# Mutating a minibinder against a BetI-type repressor domain

The target is a bacterial BetI-type transcriptional repressor C-terminal domain-containing protein: MHRARKRIEGLDRGLPDLEYAQAVAEEVLPLDAERRIEMEVWLALSVGSLNDRELQNMCATSDQALQRLCVRLVERLHYGAVGGGKEASAELEARRLHALLDGLALQLIRQTAESPATWACEVVRAHLRGLLTN

The starting minibinder has 83 residues: SHKLVFQVIHNNIEKSRESQPPGAYREAMRLVNLAIRTNSLDLEIEYTRELIRTLKQGFKRSPEVDAIIESLEDFLAFLESRQ

Folding the sequences together gives this model.
Amino acid sequence: MHRARKRIEGLDRGLPDLEYAQAVAEEVLPLDAERRIEMEVWLALSVGSLNDRELQNMCATSDQALQRLCVRLVERLHYGAVGGGKEASAELEARRLHALLDGLALQLIRQTAESPATWACEVVRAHLRGLLTN
Amino acid sequence: SHKLVFQVIHNNIEKSRESQPPGAYREAMRLVNLAIRTNSLDLEIEYTRELIRTLKQGFKRSPEVDAIIESLEDFLAFLESRQ
């Protein structure tokens, strides 16, 4: 989580909303060797937390950080969207984005490191584009 | 369990190499696993610190090794918070 946060802080916040949101999402997906290692460690901790209450607390903290990130992304995209100002919708959409990112990460980790990952980036972009138009 | 975290670390160290990792690393990893099997938090902390040292001193720096070291440093902080 710490390394991903630093990479996100280095992103150009002046990017168009869709491009920024996609760049942020890609920093938490296992799209290269470094990010793959980070995700593998995260999954190992997550499995360990099933039988370790203190690990549960550590995993909950990281999960909450990712959820807050998803809230910020949805809010940024909704600010630019036709219709705007949908707080209840923003909470649900943030949970959906979070679940999508977790699911994509799991699918990517199940692939070999040499397998193409561009399909996951396309899924993210399609989802984020939908948030802009709705 | 803690064991799975160290297994993921070791698998990634092995993936990037043509030959065995340095002996100091292999011994530190063996001792961490022993500390886990005997449920000794103090020894697990001690040998995790040693493992990190062997990674910093015995490996060529790369984004992959840096990610491994930082992941272990985060996990060590978690372990130390339980002392």

The site is mostly helical. Target Ile37, Val41, Ala44, Leu45, Val47, Leu55 and Met58 provide nonpolar surface, accompanied by charged Arg3, Glu34, Glu40, Asp52 and Glu54. The binder meets them with helices 1 and 4.

All structures and outcomes here are predictions, with no affinity measurements behind them. Mutations are always in the binder, and each design is compared with its parent, the best design so far.

## 1. Lysine 15 to aspartate, aspartate 66 to glutamate

This pair is predicted to reduce affinity. Lys15 in helix 1 forms a salt bridge with target Glu40, despite lying near target Arg36, whereas Asp15 has no lasting contact. Position 66 in helix 4 grazes target Arg3 either way.

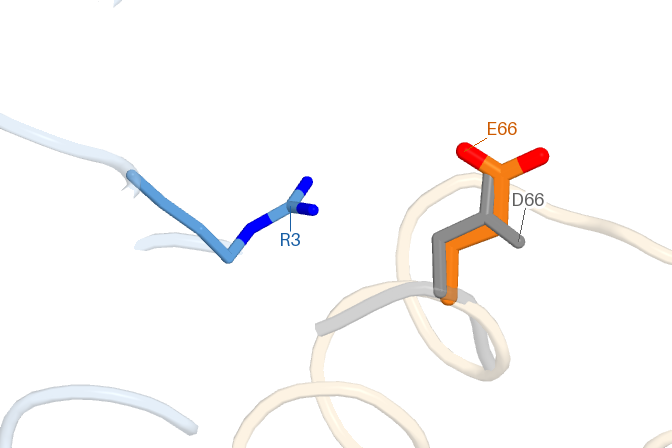
Aspartate 66 to glutamate beside target Arg3, with the old side chain gray, the new one orange and the target blue. Only one of the repeated predictions is pictured each time, with dashes for its possible hydrogen bonds; the description keeps to bonds found in a majority of the models.

## 2. Aspartate 66 to glutamate

With this mutation alone, predicted binding holds, and the parent stays. Both acids only brush target Arg3. That points to position 15, and probably its lost salt bridge, as the cost in design 1.

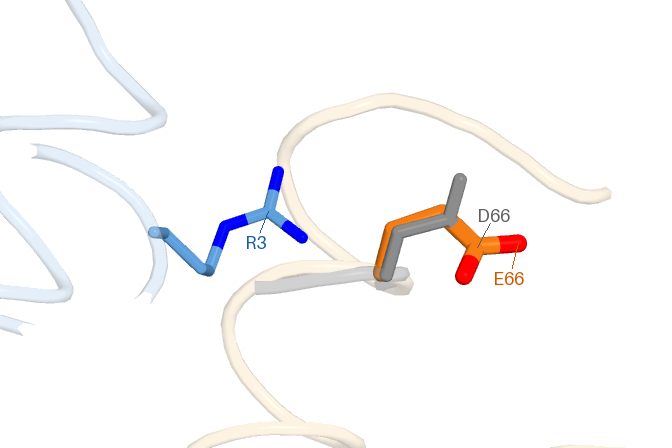
Aspartate 66 to glutamate near target Arg3.

## 3. Leucine 4 to tyrosine, valine 8 to methionine

If tested, this pair is expected to come out behind the parent. In helix 1, Leu4 rests against target Ala44 and Val47, and Val8 against target Glu40 and Val41. The larger replacements keep only target Val47 and Glu40, respectively, suggesting a poorer fit.

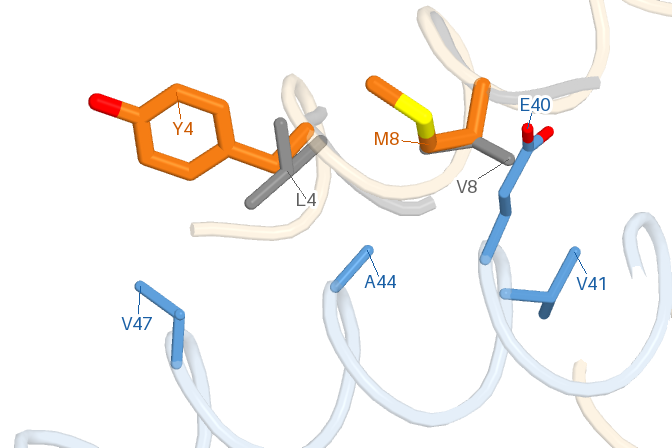
Leucine 4 to tyrosine and valine 8 to methionine, with target Glu40, Val41, Ala44 and Val47.

## 4. Leucine 4 to alanine, valine 8 to lysine

This mutant is predicted to bind far less avidly than the parent. The binder cannot be placed reliably, so its contacts are unknown. Alanine may supply too little nonpolar surface, while lysine may bring a charge against target Val41.

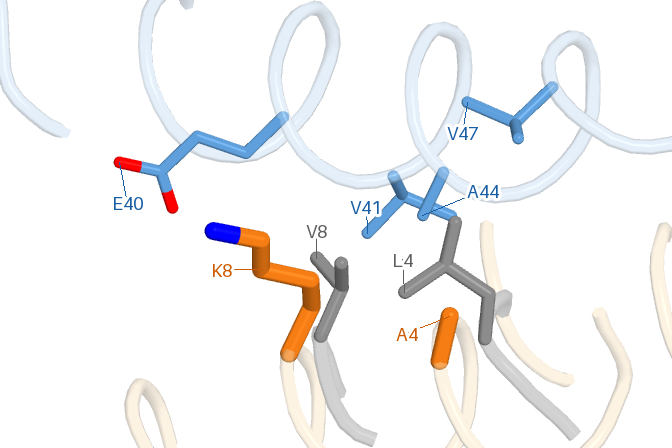
Leucine 4 to alanine and valine 8 to lysine, with target Glu40, Val41, Ala44 and Val47.

## 5. Arginine 82 to valine

The modelled interface is more stable, and this design becomes the parent. Arg82 in helix 4 forms salt bridges with target Asp52 and Glu54, while valine simply leans against Glu54. The contacts don't explain the gain, though exposed salt bridges often contribute little because water competes for the charges.

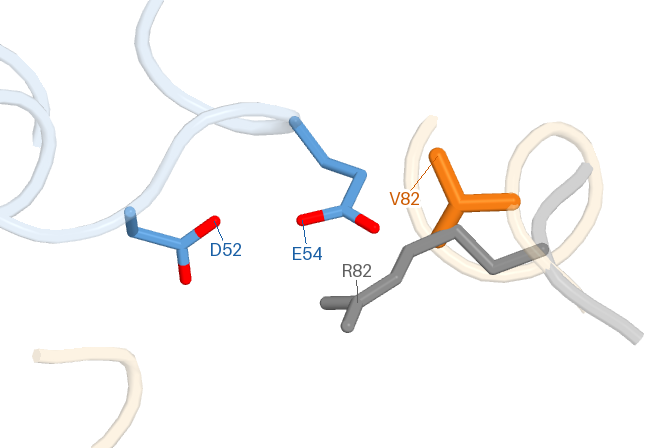
Arginine 82 to valine beside target Asp52 and Glu54.

## 6. Serine 71 to tryptophan

In silico, this mutation should lower affinity sharply. Ser71 in helix 4 sits against target Val41. Tryptophan also reaches target Leu45, but binder Ala67 loses a contact with target Glu34. The bulky ring may push helix 4 out of position.

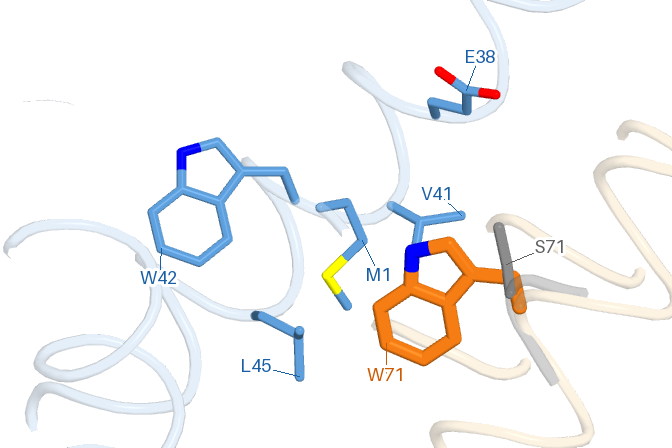
Serine 71 to tryptophan among target Glu38, Val41, Trp42 and Leu45.

## 7. Aspartate 74 to histidine

Histidine here is predicted to reduce affinity. Asp74 in helix 4 lightly touches target His2 and Met58, and His74 retains only the latter. An acid may suit target His2 better, but such faint contacts are thin evidence.

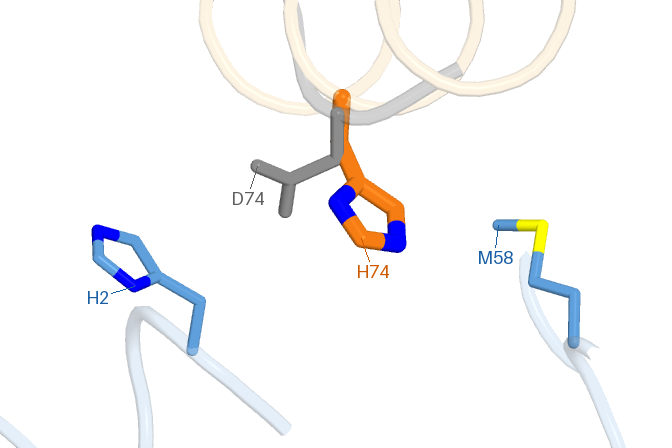
Aspartate 74 to histidine near target His2 and Met58.

## 8. Proline 63 to isoleucine

For this mutation, computed binding worsens. Both residues contact target Glu34, but binder Ala67 loses touch with target Arg3. Proline restricts the backbone and may help position this part of helix 4.

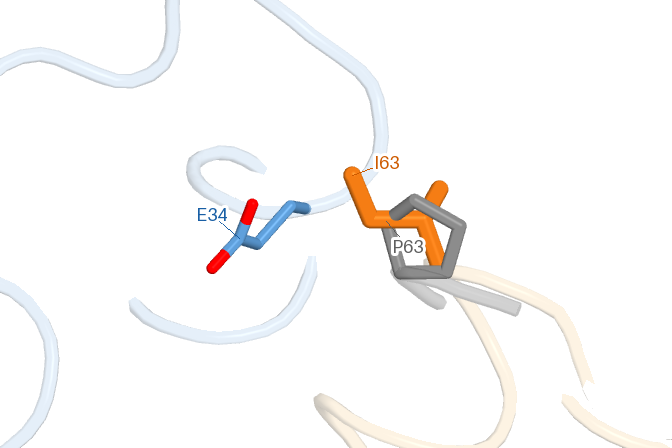
Proline 63 to isoleucine beside target Glu34.

## 9. Alanine 67 to aspartate

In a test, this mutant is expected to fall far behind the parent. The parent's Ala67 nestles among target Arg3, Glu34 and Ile37, and no dependable binding arrangement emerges with aspartate. A larger, charged group is probably hard to accommodate there.

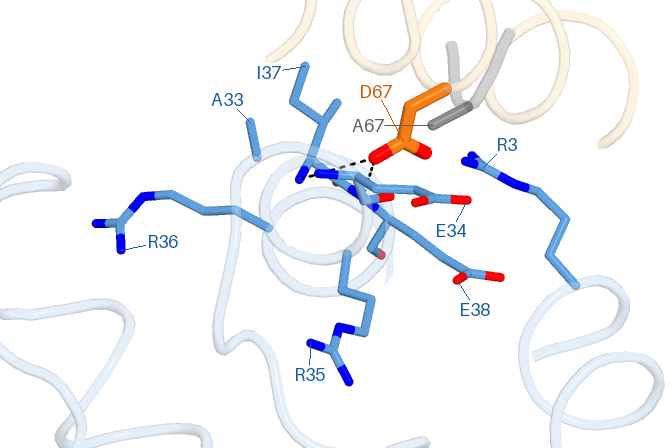
Alanine 67 to aspartate, with target Arg3, Glu34, Ile37 and Glu38.

## 10. Glutamate 70 to aspartate, phenylalanine 78 to valine

This mutant is predicted to bind more avidly, so both helix 4 mutations carry forward. Asp70 keeps the salt bridge to target Arg3 using a shorter side chain, which may be less costly to immobilize. Phe78 touches target Glu54, Leu55 and Met58, whereas Val78 here touches only Met58. The contacts offer no clear explanation, and neither mutation can be credited alone.

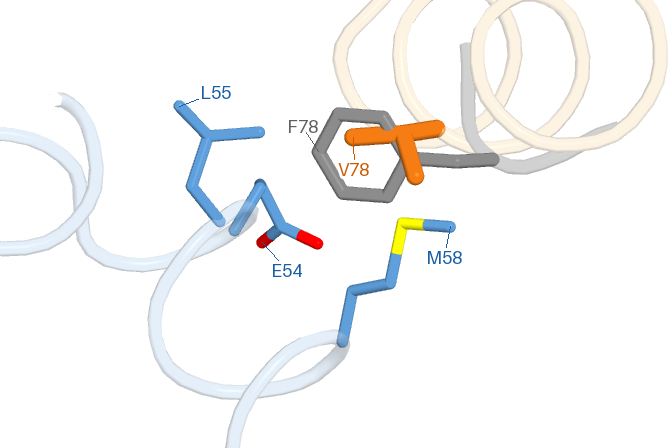
Phenylalanine 78 to valine beside target Glu54, Leu55 and Met58.

## 11. Aspartate 66 to tyrosine, aspartate 70 to leucine

The computed interface is much less stable after this pair. Leu70 still lies against target Arg3 and makes a backbone hydrogen bond with it, but the salt bridge disappears. Position 66 shifts its glancing contact from target Arg3 to Glu34, which binder Pro63 no longer touches. Removing both acids near the arginine is a plausible cause.

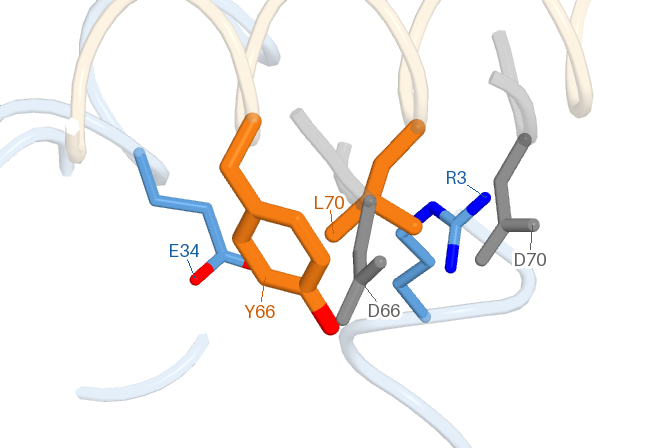
Aspartate 66 to tyrosine and aspartate 70 to leucine, with target Arg3 and Glu34.

## 12. Leucine 4 to tyrosine, alanine 67 to leucine

In silico, these mutations should lower affinity greatly. The complex is too uncertain to assign contacts. Leucine may overfill the space Ala67 occupies beside target Arg3 and Ile37, but Tyr4, also present in design 3, could share the blame.

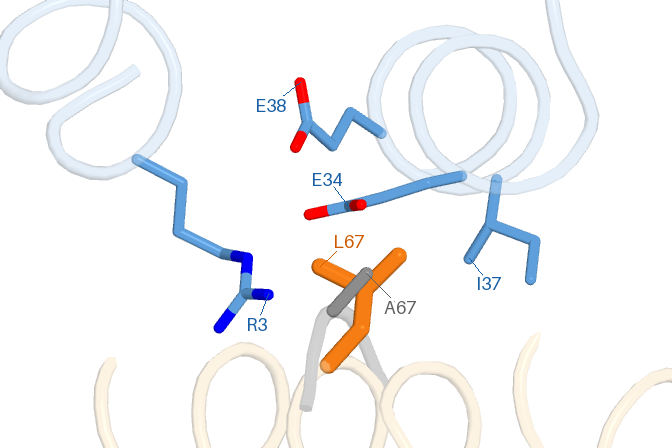
Alanine 67 to leucine among target Arg3, Glu34, Ile37 and Glu38.

## 13. Valine 8 to isoleucine

This mutation is predicted to reduce affinity. Ile8 keeps its contact with target Glu40 but loses Val41, and binder Leu4 comes away from target Val47. Even one extra carbon seems to disturb how helix 1 sits.

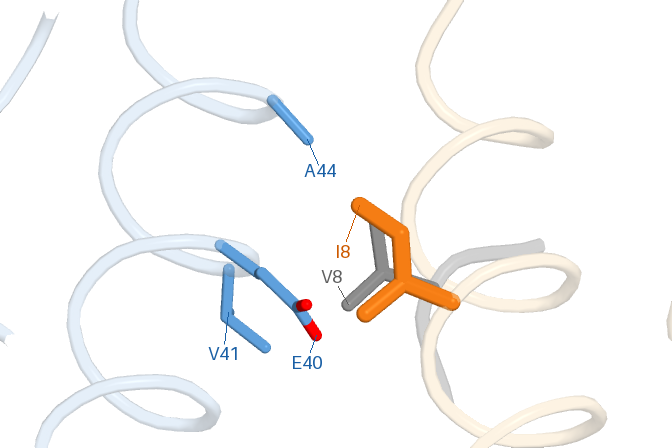
Valine 8 to isoleucine near target Glu40, Val41 and Ala44.

## 14. Leucine 4 to glutamine, valine 8 to tyrosine

With this pair, predicted binding worsens greatly, and the binder's placement is unreliable. Glutamine brings a polar group to a nonpolar patch, and tyrosine is much larger than valine, so either could be responsible.

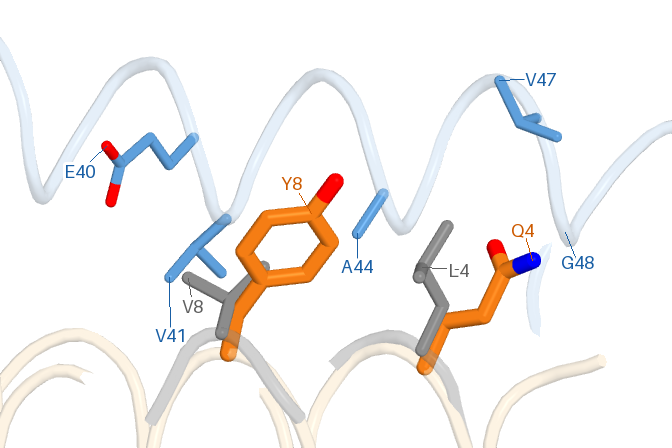
Leucine 4 to glutamine and valine 8 to tyrosine, with target Glu40, Val41, Ala44 and Val47.

## 15. Alanine 67 to tyrosine

If tested, this mutant is expected to trail the parent by a wide margin. Alanine fits against target Arg3 and Ile37, while tyrosine yields no trustworthy complex. Since designs carrying aspartate or leucine here fare similarly, limited room is the simplest inference.

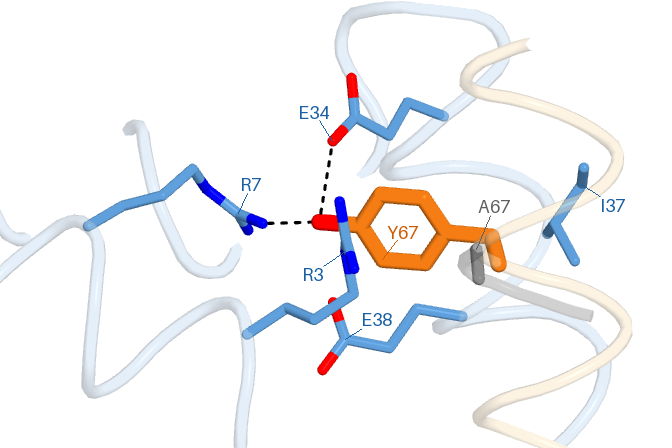
Alanine 67 to tyrosine among target Arg3, Arg7, Glu34, Ile37 and Glu38.

## 16. Valine 5 to phenylalanine

This mutant is predicted to bind far more avidly and becomes the parent. Val5 in helix 1 contacts target Ala44 and Leu45, whereas Phe5 lies across target Val41 and Leu45. Elsewhere, binder His2 gains a hydrogen bond to target Asp52, binder Asp70 meets target His2, and binder Phe75 reaches target Leu55. The ring probably fills spare nonpolar space and helps both helices settle.

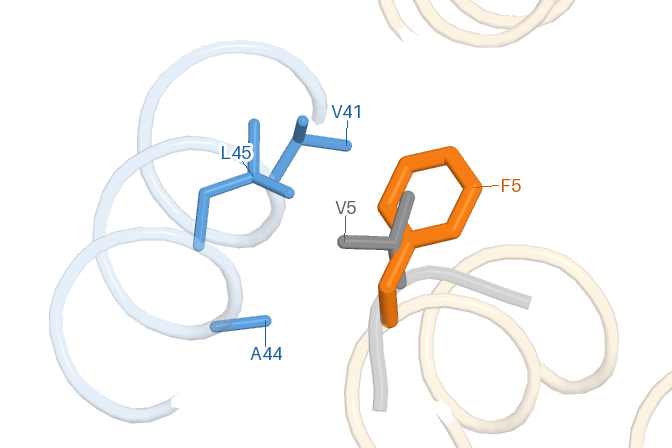
Valine 5 to phenylalanine beside target Val41, Ala44 and Leu45.

## 17. Serine 71 to phenylalanine, valine 78 to arginine

The modelled interface is far less stable after this pair. Phe71 keeps target Val41 and adds Glu38, while position 78 contacts target Glu54 and Met58 in both parent and mutant. However, binder Ala67 loses target Ile37, and target His2 loses its contact with binder Asp70 and its hydrogen bond to binder Asp74. Crowding at 71 would echo design 6, though Arg78 may contribute.

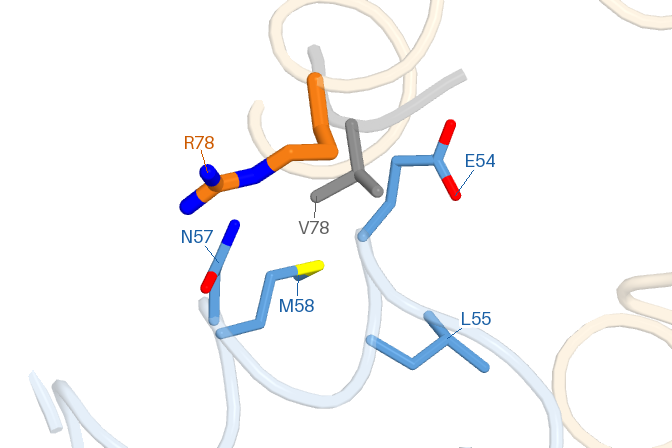
Valine 78 to arginine near target Glu54, Leu55, Asn57 and Met58.

## The final design and what the target wants

Design 16 is the best overall: SHKLFFQVIHNNIEKSRESQPPGAYREAMRLVNLAIRTNSLDLEIEYTRELIRTLKQGFKRSPEVDAIIDSLEDFLAVLESVQ

It carries valine 5 to phenylalanine, glutamate 70 to aspartate, phenylalanine 78 to valine and arginine 82 to valine. It is predicted to bind far better than the start, with a confidently modelled interface.

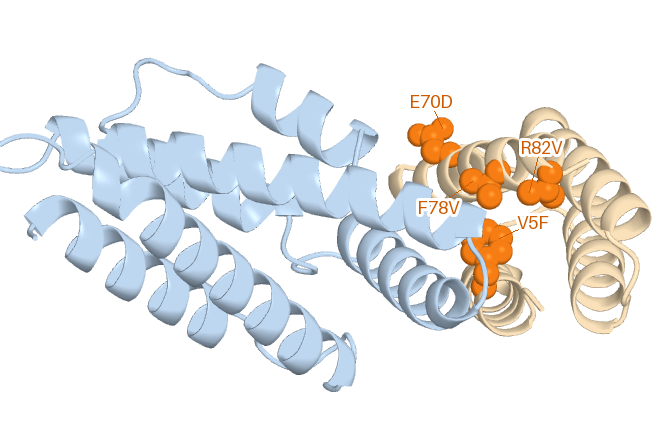
The final complex, with the target pale blue, the binder pale orange and side chains that differ from the start as orange spheres.

On binder helix 1, the predictions favor closely fitted nonpolar side chains over target Val41, Ala44, Leu45 and Val47: phenylalanine at 5, leucine at 4 and valine at 8. Lysine is preferred to aspartate at 15.

On helix 4, they favor proline at 63, small residues at 67 and 71, and acids at 70 and 74, near target Arg3 and His2. Valine suits 82 and is compatible with 78, although positions 70 and 78 are only ever changed alongside another. Binder Asn12, Glu64, Ile68 and Phe75 also line the interface, but their preferences are untested.

The predictions argue against enlarging binder positions 8, 67 or 71, or stripping away the acids near target Arg3. They favor added bulk where it leaves the rest of the interface well seated.